How does a small helical protein hold on to a surface where greasy side chains sit among acids and bases? It has to cover the hydrocarbon while finding partners for the charges. That was the problem posed by a bacterial gamma-glutamylcyclotransferase AIG2-like domain-containing protein.

The target sequence: MASLIRNRDYIFVYGTLRKDSKNQMYHILARYADFVGVGTFMGKLYNIGEYPGTVPSDNPDDVVRGEVYALRDPNRVLKVLDDYEGCGQDDPSPTEFRRQKVNISLESGRNINAWIYIYNRSTDGLKVIPSGDYTQFIELKQ

The starting 66-residue minibinder: MVSEEEKKAIKEMVERKLERAKRYGDKELSKRFLERFYERIKEYGVFDPELLEALKEFIEEELKEN

Backbone model:
């Protein structure tokens, strides 16, 4: 039982897939995944327009807040999420996002490797979201 | 069963794909893009029949409006 839990694929969501974002895609994610915890990714969070994007950072002061979910059927669920994020099999290269595994620091104190969608275009001229928290950002704009 | 929140999520998913296709400037490409999107989601095999039907209905509704 414990070894099966350790072998599950995880995803870190920081934008429109978060529970409290104004977008409803969280409800599709929740149908196929189990909540693990809140955590941070070492990166910069940018406002792309109608959604955020993040890039990795080597600066430990750069944090992006999000949620980790354990995927029940990762091979199939990730195909749906890739398509939604515009980096699926039929999306033309270079895609706007790319999926990679990164280290996430959970609030529990654990570190976990999770999938994340990384912004794959230039960030020149994009505004940084200084808090690293997209849900807080969209709430303040209301 | 498909909740109201899940129905809204399906709508947002379709609208995102339609907006991307429309940026290419061709109504016919938008229709083909949405039809291929439905078939991909079905082929991935994770959506249950109720979610697939909700997706199909929204795509058909969008195509009728055009």
């Amino acid at each position: 039982m414990a070894s099966l839990i350790r072998n599950r694929d995880y995803i870190f969501v920081y934008g429109t897939l978060r529970k409290d974002s104004k977008n409803q895609m969280y409800h599709i994610l929740a149908r196929y995944a189990d909540f693990v915890g809140v955590g941070t990714f070492m990166g910069k969070l940018y406002n792309i327009g109608e959604y955020p994007g993040t890039v990795p950072s080597d600066n430990p002061d750069d944090v992006v807040r999000g949620e980790v979910y354990a995927l029940r059927d990762p091979n199939r669920v990730l195909k749906v999420l890739d398509d939604y994020e515009g980096c699926g099999q039929d999306d033309p290269s270079p895609t706007e996002f790319r999926r990679q595994k990164v280290n996430i620091s959970l609030e529990s104190g654990r570190n976990i490797n999770a999938w994340i969608y990384i912004y794959n275009r230039s960030t020149d001229g994009l505004k940084v979201i200084p808090s690293g928290d997209y849900t807080q950002f969209i709430e303040l704009k209301q | 069963m498909v909740s109201e929140e899940e129905k809204k999520a399906i709508k947002e998913m379709v609208e995102r794909k339609l907006e991307r296709a429309k940026r290419y400037g061709d109504k016919e490409l938008s229709k083909r893009f949405l039809e291929r999107f439905y078939e991909r989601i079905k082929e991935y095999g994770v959506f249950d029949p109720e979610l697939l039907e909700a997706l199909k209905e929204f795509i058909e509704e969008e195509l009728k409006e055009n």

Every structure and outcome here is a computational prediction, not an assay result. Each step mutated the current lead, initially the starting binder, and only improvements were carried forward.

The binder bearing Phe37→His was predicted to fall far short of the current lead. Phe37, on the second helix, had rested against target Asp83. The variant had no reliable pose, suggesting that a smaller, polar ring was a poor substitute.

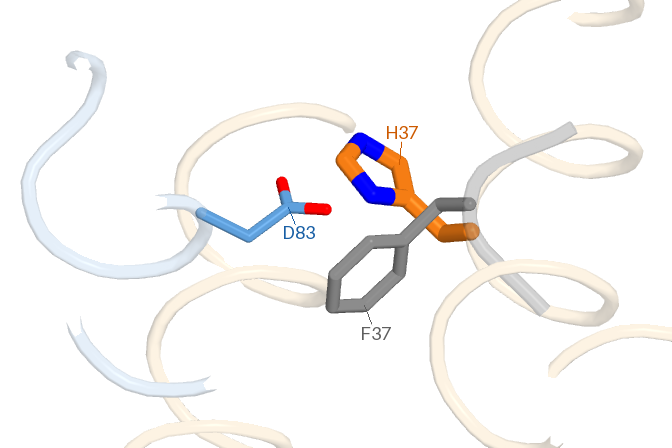
Phe37→His overlaid on the earlier pose near Asp83, with the old side chain gray, the new orange and target residues blue. Throughout, dashed lines are the polar contacts of just the one model drawn; a bond that most other predictions lack is treated as absent in the text.

Introduced into the first helix, Ala9→Leu was a predicted setback. Leucine touched the same target residues, Gln24, Met25 and Ile28, but the binder's Glu12 lost hold of Gln24. The extra bulk may have crowded a snug spot.

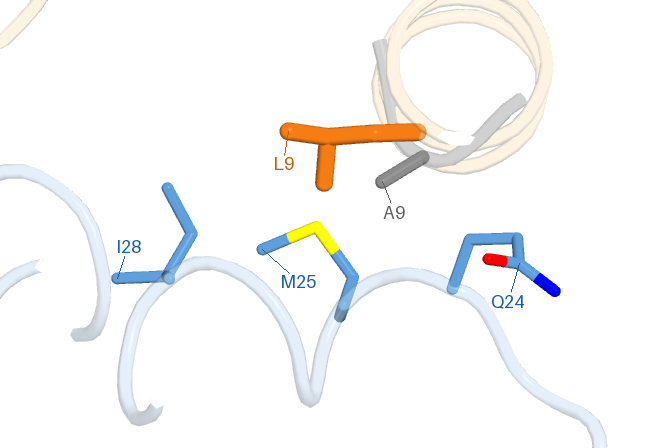
Ala9→Leu beside target Gln24, Met25 and Ile28.

My read on Glu5→Gln with Ala9→Ser was a probable loss in affinity. Gln5 still touched target His27, and Ser9 added a hydrogen bond to the target's Gln24 backbone. Burying a hydroxyl may have cost more than it returned, though neither mutation was isolated.

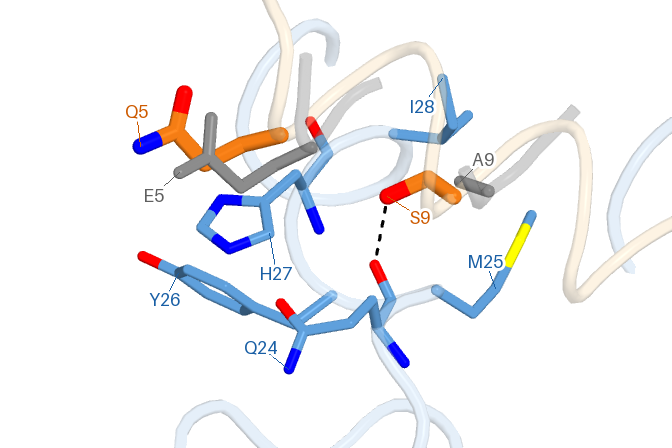
Glu5→Gln and Ala9→Ser near target Gln24, Met25, His27 and Ile28.

Engineered into the current lead, Glu6→Phe sharply loosened modelled binding. The ring still reached target His27 and Arg31, but gave up the Ile28 contact and the salt bridge to Arg31, which probably mattered.

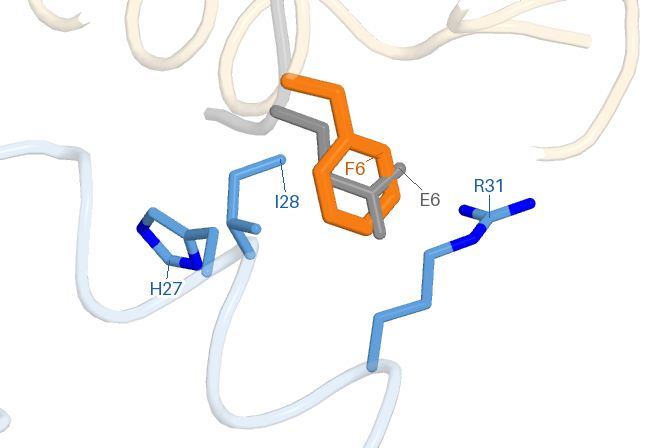
Glu6→Phe with target His27, Ile28 and Arg31.

Against this target, the variant with Glu5→Asn and Phe47→Thr was computed to be a much worse binder, with no dependable pose. Glu5 had touched target His27, while the loop residue Phe47 had covered target Ile28, Tyr32 and Val80. Uncovering that greasy patch seemed the likelier culprit.

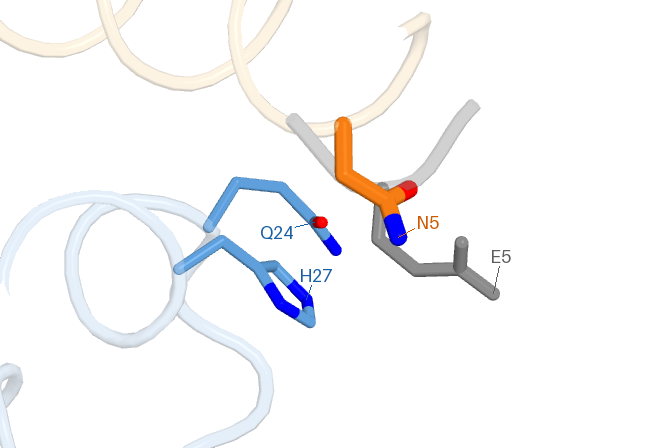
Glu5→Asn near target Gln24 and His27.

The binder carrying Asp48→Ile badly underperformed the current lead in the prediction, and its placement was uncertain. This loop aspartate had formed a salt bridge with target Arg31, which isoleucine could not replace.

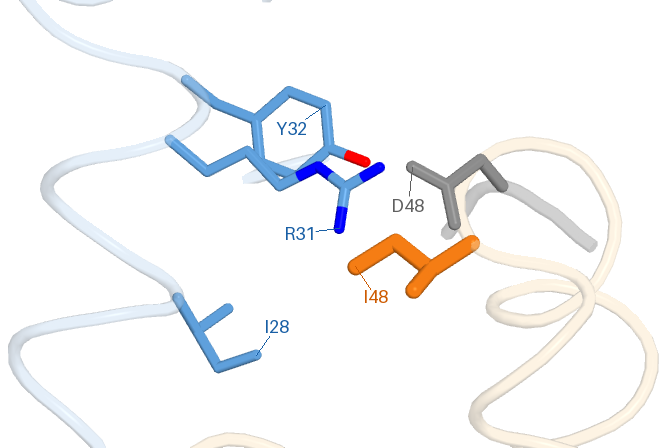
Asp48→Ile beside target Ile28, Arg31 and Tyr32.

Introduced together, Glu6→Leu and Phe47→Lys were a major predicted setback. No trustworthy pose emerged. One mutation removed an acid paired with target Arg31, and the other brought a charge to the hydrophobic patch, so either could have been responsible.

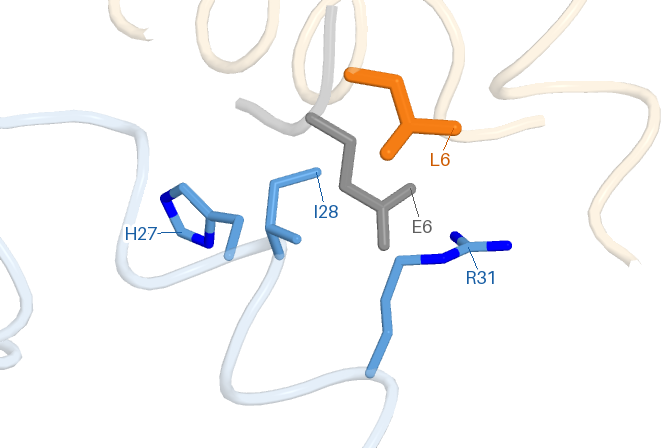
Glu6→Leu near target His27, Ile28 and Arg31.

I read Glu12→Lys as a likely drop in affinity. On the first helix, Glu12 had touched target Asn23 and Gln24 and hydrogen-bonded to the Gln24 backbone. Lysine, which cannot accept hydrogen bonds, only grazed Asn23.

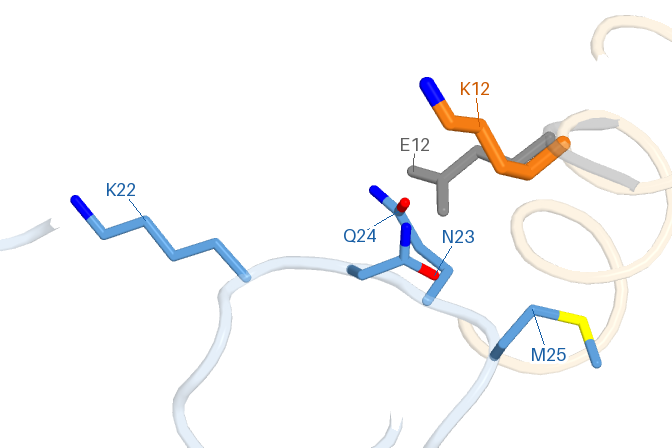
Glu12→Lys beside target Asn23 and Gln24.

Built into the current lead, Ala9→Val greatly weakened predicted binding and left no credible pose. With leucine and serine also faring poorly, the space against target Gln24, Met25 and Ile28 appeared best suited to a small, nonpolar side chain.

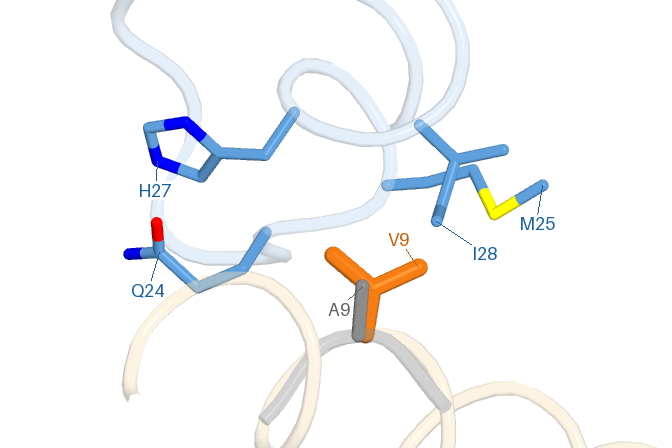
Ala9→Val facing target Gln24, Met25 and Ile28.

The Arg40→Thr variant was modelled as a far poorer binder than the current lead. Arginine had reached from the second helix to form salt bridges with target Asp83 and Asp90. Short, neutral threonine just brushed Lys79 and Asp83, and the binder's Tyr44 also lost Asp83.

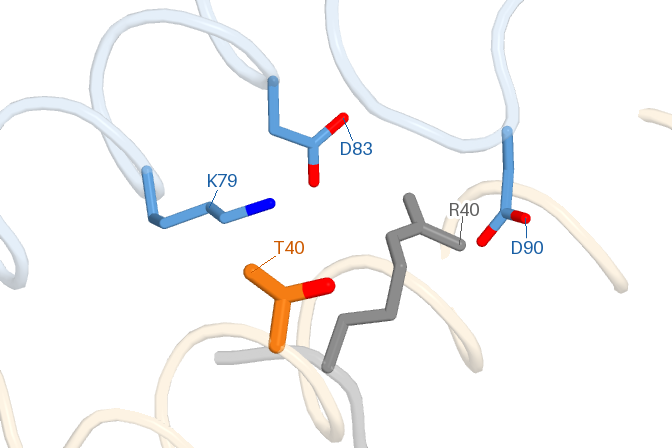
Arg40→Thr with target Lys79, Asp83 and Asp90.

The binder bearing Met1→Leu and Tyr44→Trp was predicted to trail the current lead. The N-terminal backbone hydrogen bond to target Arg31 disappeared. Trp44 still lay against target Lys79, Val80 and Asp83, but lacked tyrosine's hydrogen bond to Asp83. Either loss might have contributed.

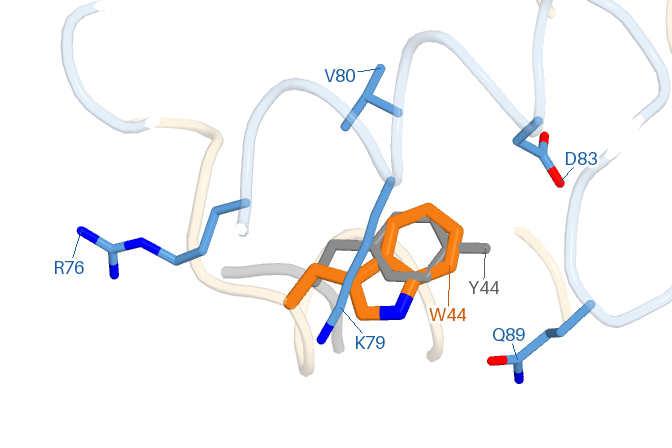
Tyr44→Trp against target Lys79, Val80 and Asp83.

Placed in the first helix, Glu12→Pro was a computed setback. Proline kept contact with target Asn23 but lost Gln24, and the binder shifted. Like lysine, it could not supply glutamate's hydrogen bond, and it may also have strained the helix.

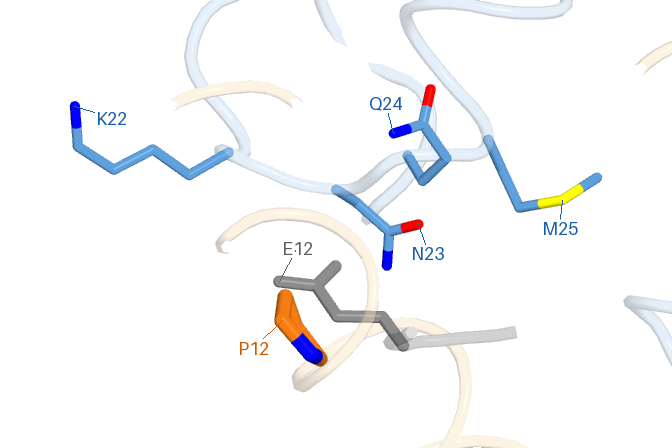
Glu12→Pro near target Asn23 and Gln24.

My read on Phe37→Leu with Tyr44→Trp was probably a large loss in affinity. Both original rings had touched target Asp83, and the variant found no convincing pose. Blame could not be divided between them.

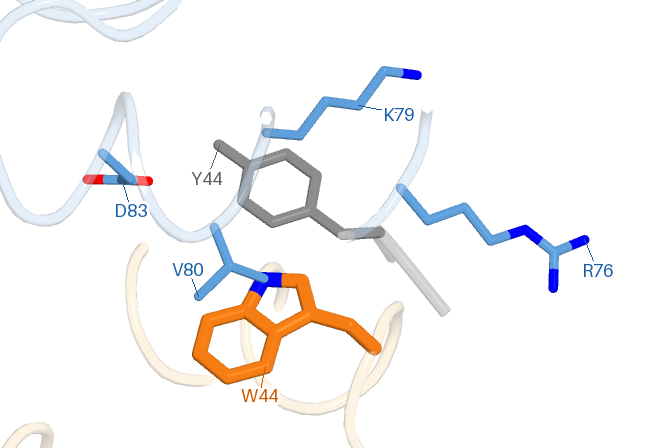
Tyr44→Trp overlaid on the earlier pose near target Lys79, Val80 and Asp83.

Engineered into the current lead, Glu5→Gln and Ile10→Met tightened predicted binding, and both were kept. Gln5 preserved the contact with target His27. Ile10 had scarcely reached target Ile28, whereas the longer, flexible methionine settled against it. Farther along the helix, the binder's Arg16 and Arg23 engaged target Tyr51. Better packing was a plausible cause, but the credit belonged to the pair.

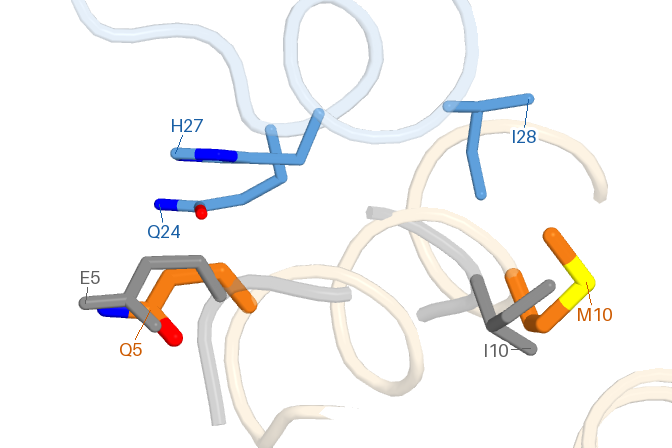
Glu5→Gln and Ile10→Met with target Gln24, His27 and Ile28.

The variant combining Arg20→Lys and Phe47→Trp was expected to bind far worse than this new lead, and could not be placed reliably. Arg20 had hydrogen-bonded to the target backbone at Tyr84 and Glu85 and paired with Glu96. Lysine may have been unable to sustain that network, or tryptophan may have overfilled the hydrophobic patch.

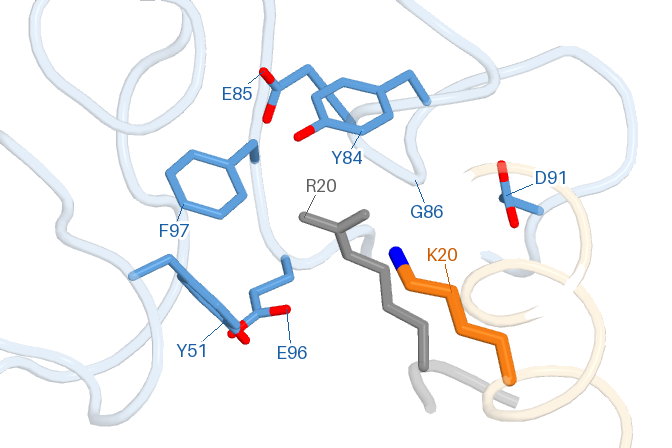
Arg20→Lys near target Tyr84, Glu85 and Glu96.

The binder with Lys17→Gln performed far below the current lead in the model. This first-helix lysine had formed salt bridges with target Asp83 and Asp91. Glutamine managed a hydrogen bond to Asp83, while the binder's Arg20 moved toward Asp83 and away from Glu85.

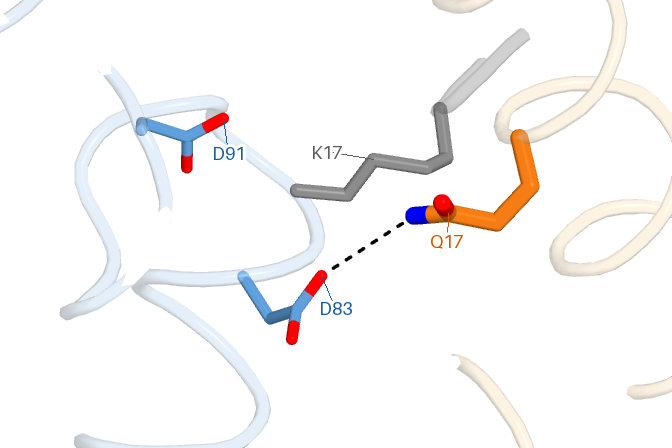
Lys17→Gln with target Asp83 and Asp91.

Introduced at the same position, Lys17→Thr was a predicted improvement and became the current lead. Threonine made no lasting target contact, but the binder's Arg20 traded target Glu96 for Asp91, and its Tyr24 gained a hydrogen bond to Asp91. Lost charge alone therefore could not explain the glutamine result. Perhaps the shorter threonine left its neighbours room to reach Asp91.

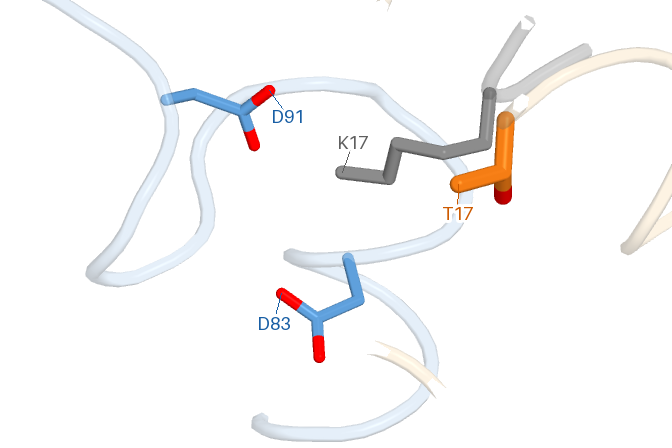
Lys17→Thr near target Asp83 and Asp91.

I read Lys8→Gln with Glu65→Lys as a probable gain in affinity, and both were carried forward. Gln8 touched target Gln24 as lysine had, and position 65, near the C-terminus, stayed clear of the target. The binder's Arg16 gained a hydrogen bond to the target's Tyr84 backbone, but the contacts did not clearly explain the gain.

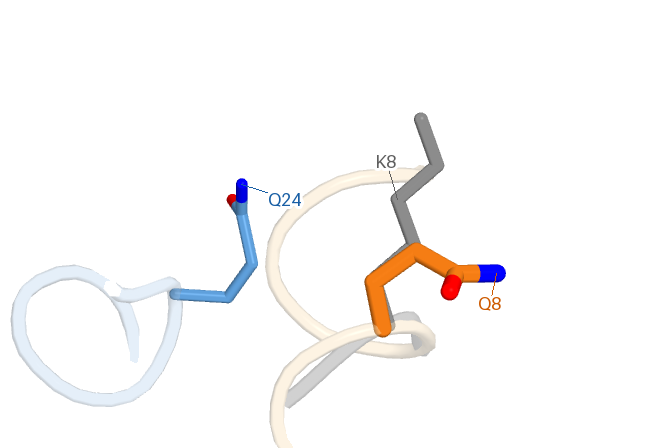
Lys8→Gln beside target Gln24.

That design was the overall best, with a confidently modelled interface and predicted binding far better than at the start. It carried Glu5→Gln, Lys8→Gln, Ile10→Met, Lys17→Thr and Glu65→Lys.

Its sequence: MVSEQEKQAMKEMVERTLERAKRYGDKELSKRFLERFYERIKEYGVFDPELLEALKEFIEEELKKN

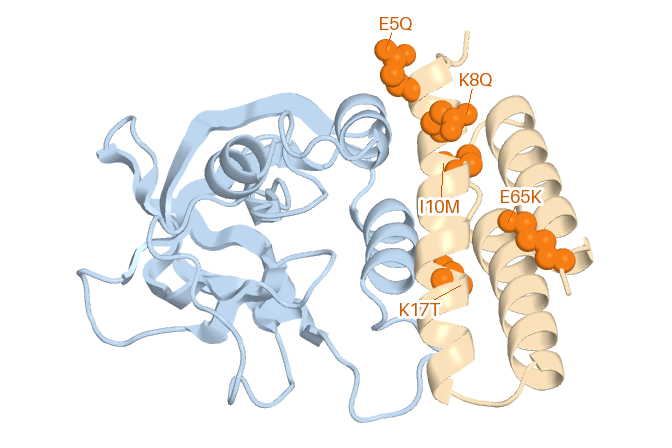
The final complex, with the target pale blue, the binder pale orange and the mutated side chains as orange spheres.

So what did this target want? The predictions favored a hydrophobic centre, with the binder's small Ala9 against target Met25 and Ile28, Met10 reaching Ile28, and Phe47 covering Ile28, Tyr32 and Val80, although positions 10 and 47 were never changed alone. On one flank, they favored acids at binder positions 6 and 48 for target Arg31, and Glu12 for the backbone around Gln24. On the acidic flank, they favored Arg40 for target Asp83 and Asp90, with Phe37 and Tyr44 alongside Asp83. The best design also used Arg16, Arg20 and Arg23 to pair with target Glu85, Asp91 and Glu96, next to a short threonine at binder position 17.

The models argued against enlarging Ala9, replacing the acids that met target Arg31 with hydrocarbon, shortening Arg40, swapping out the interface aromatics, and putting lysine or proline at position 12 or glutamine at 17.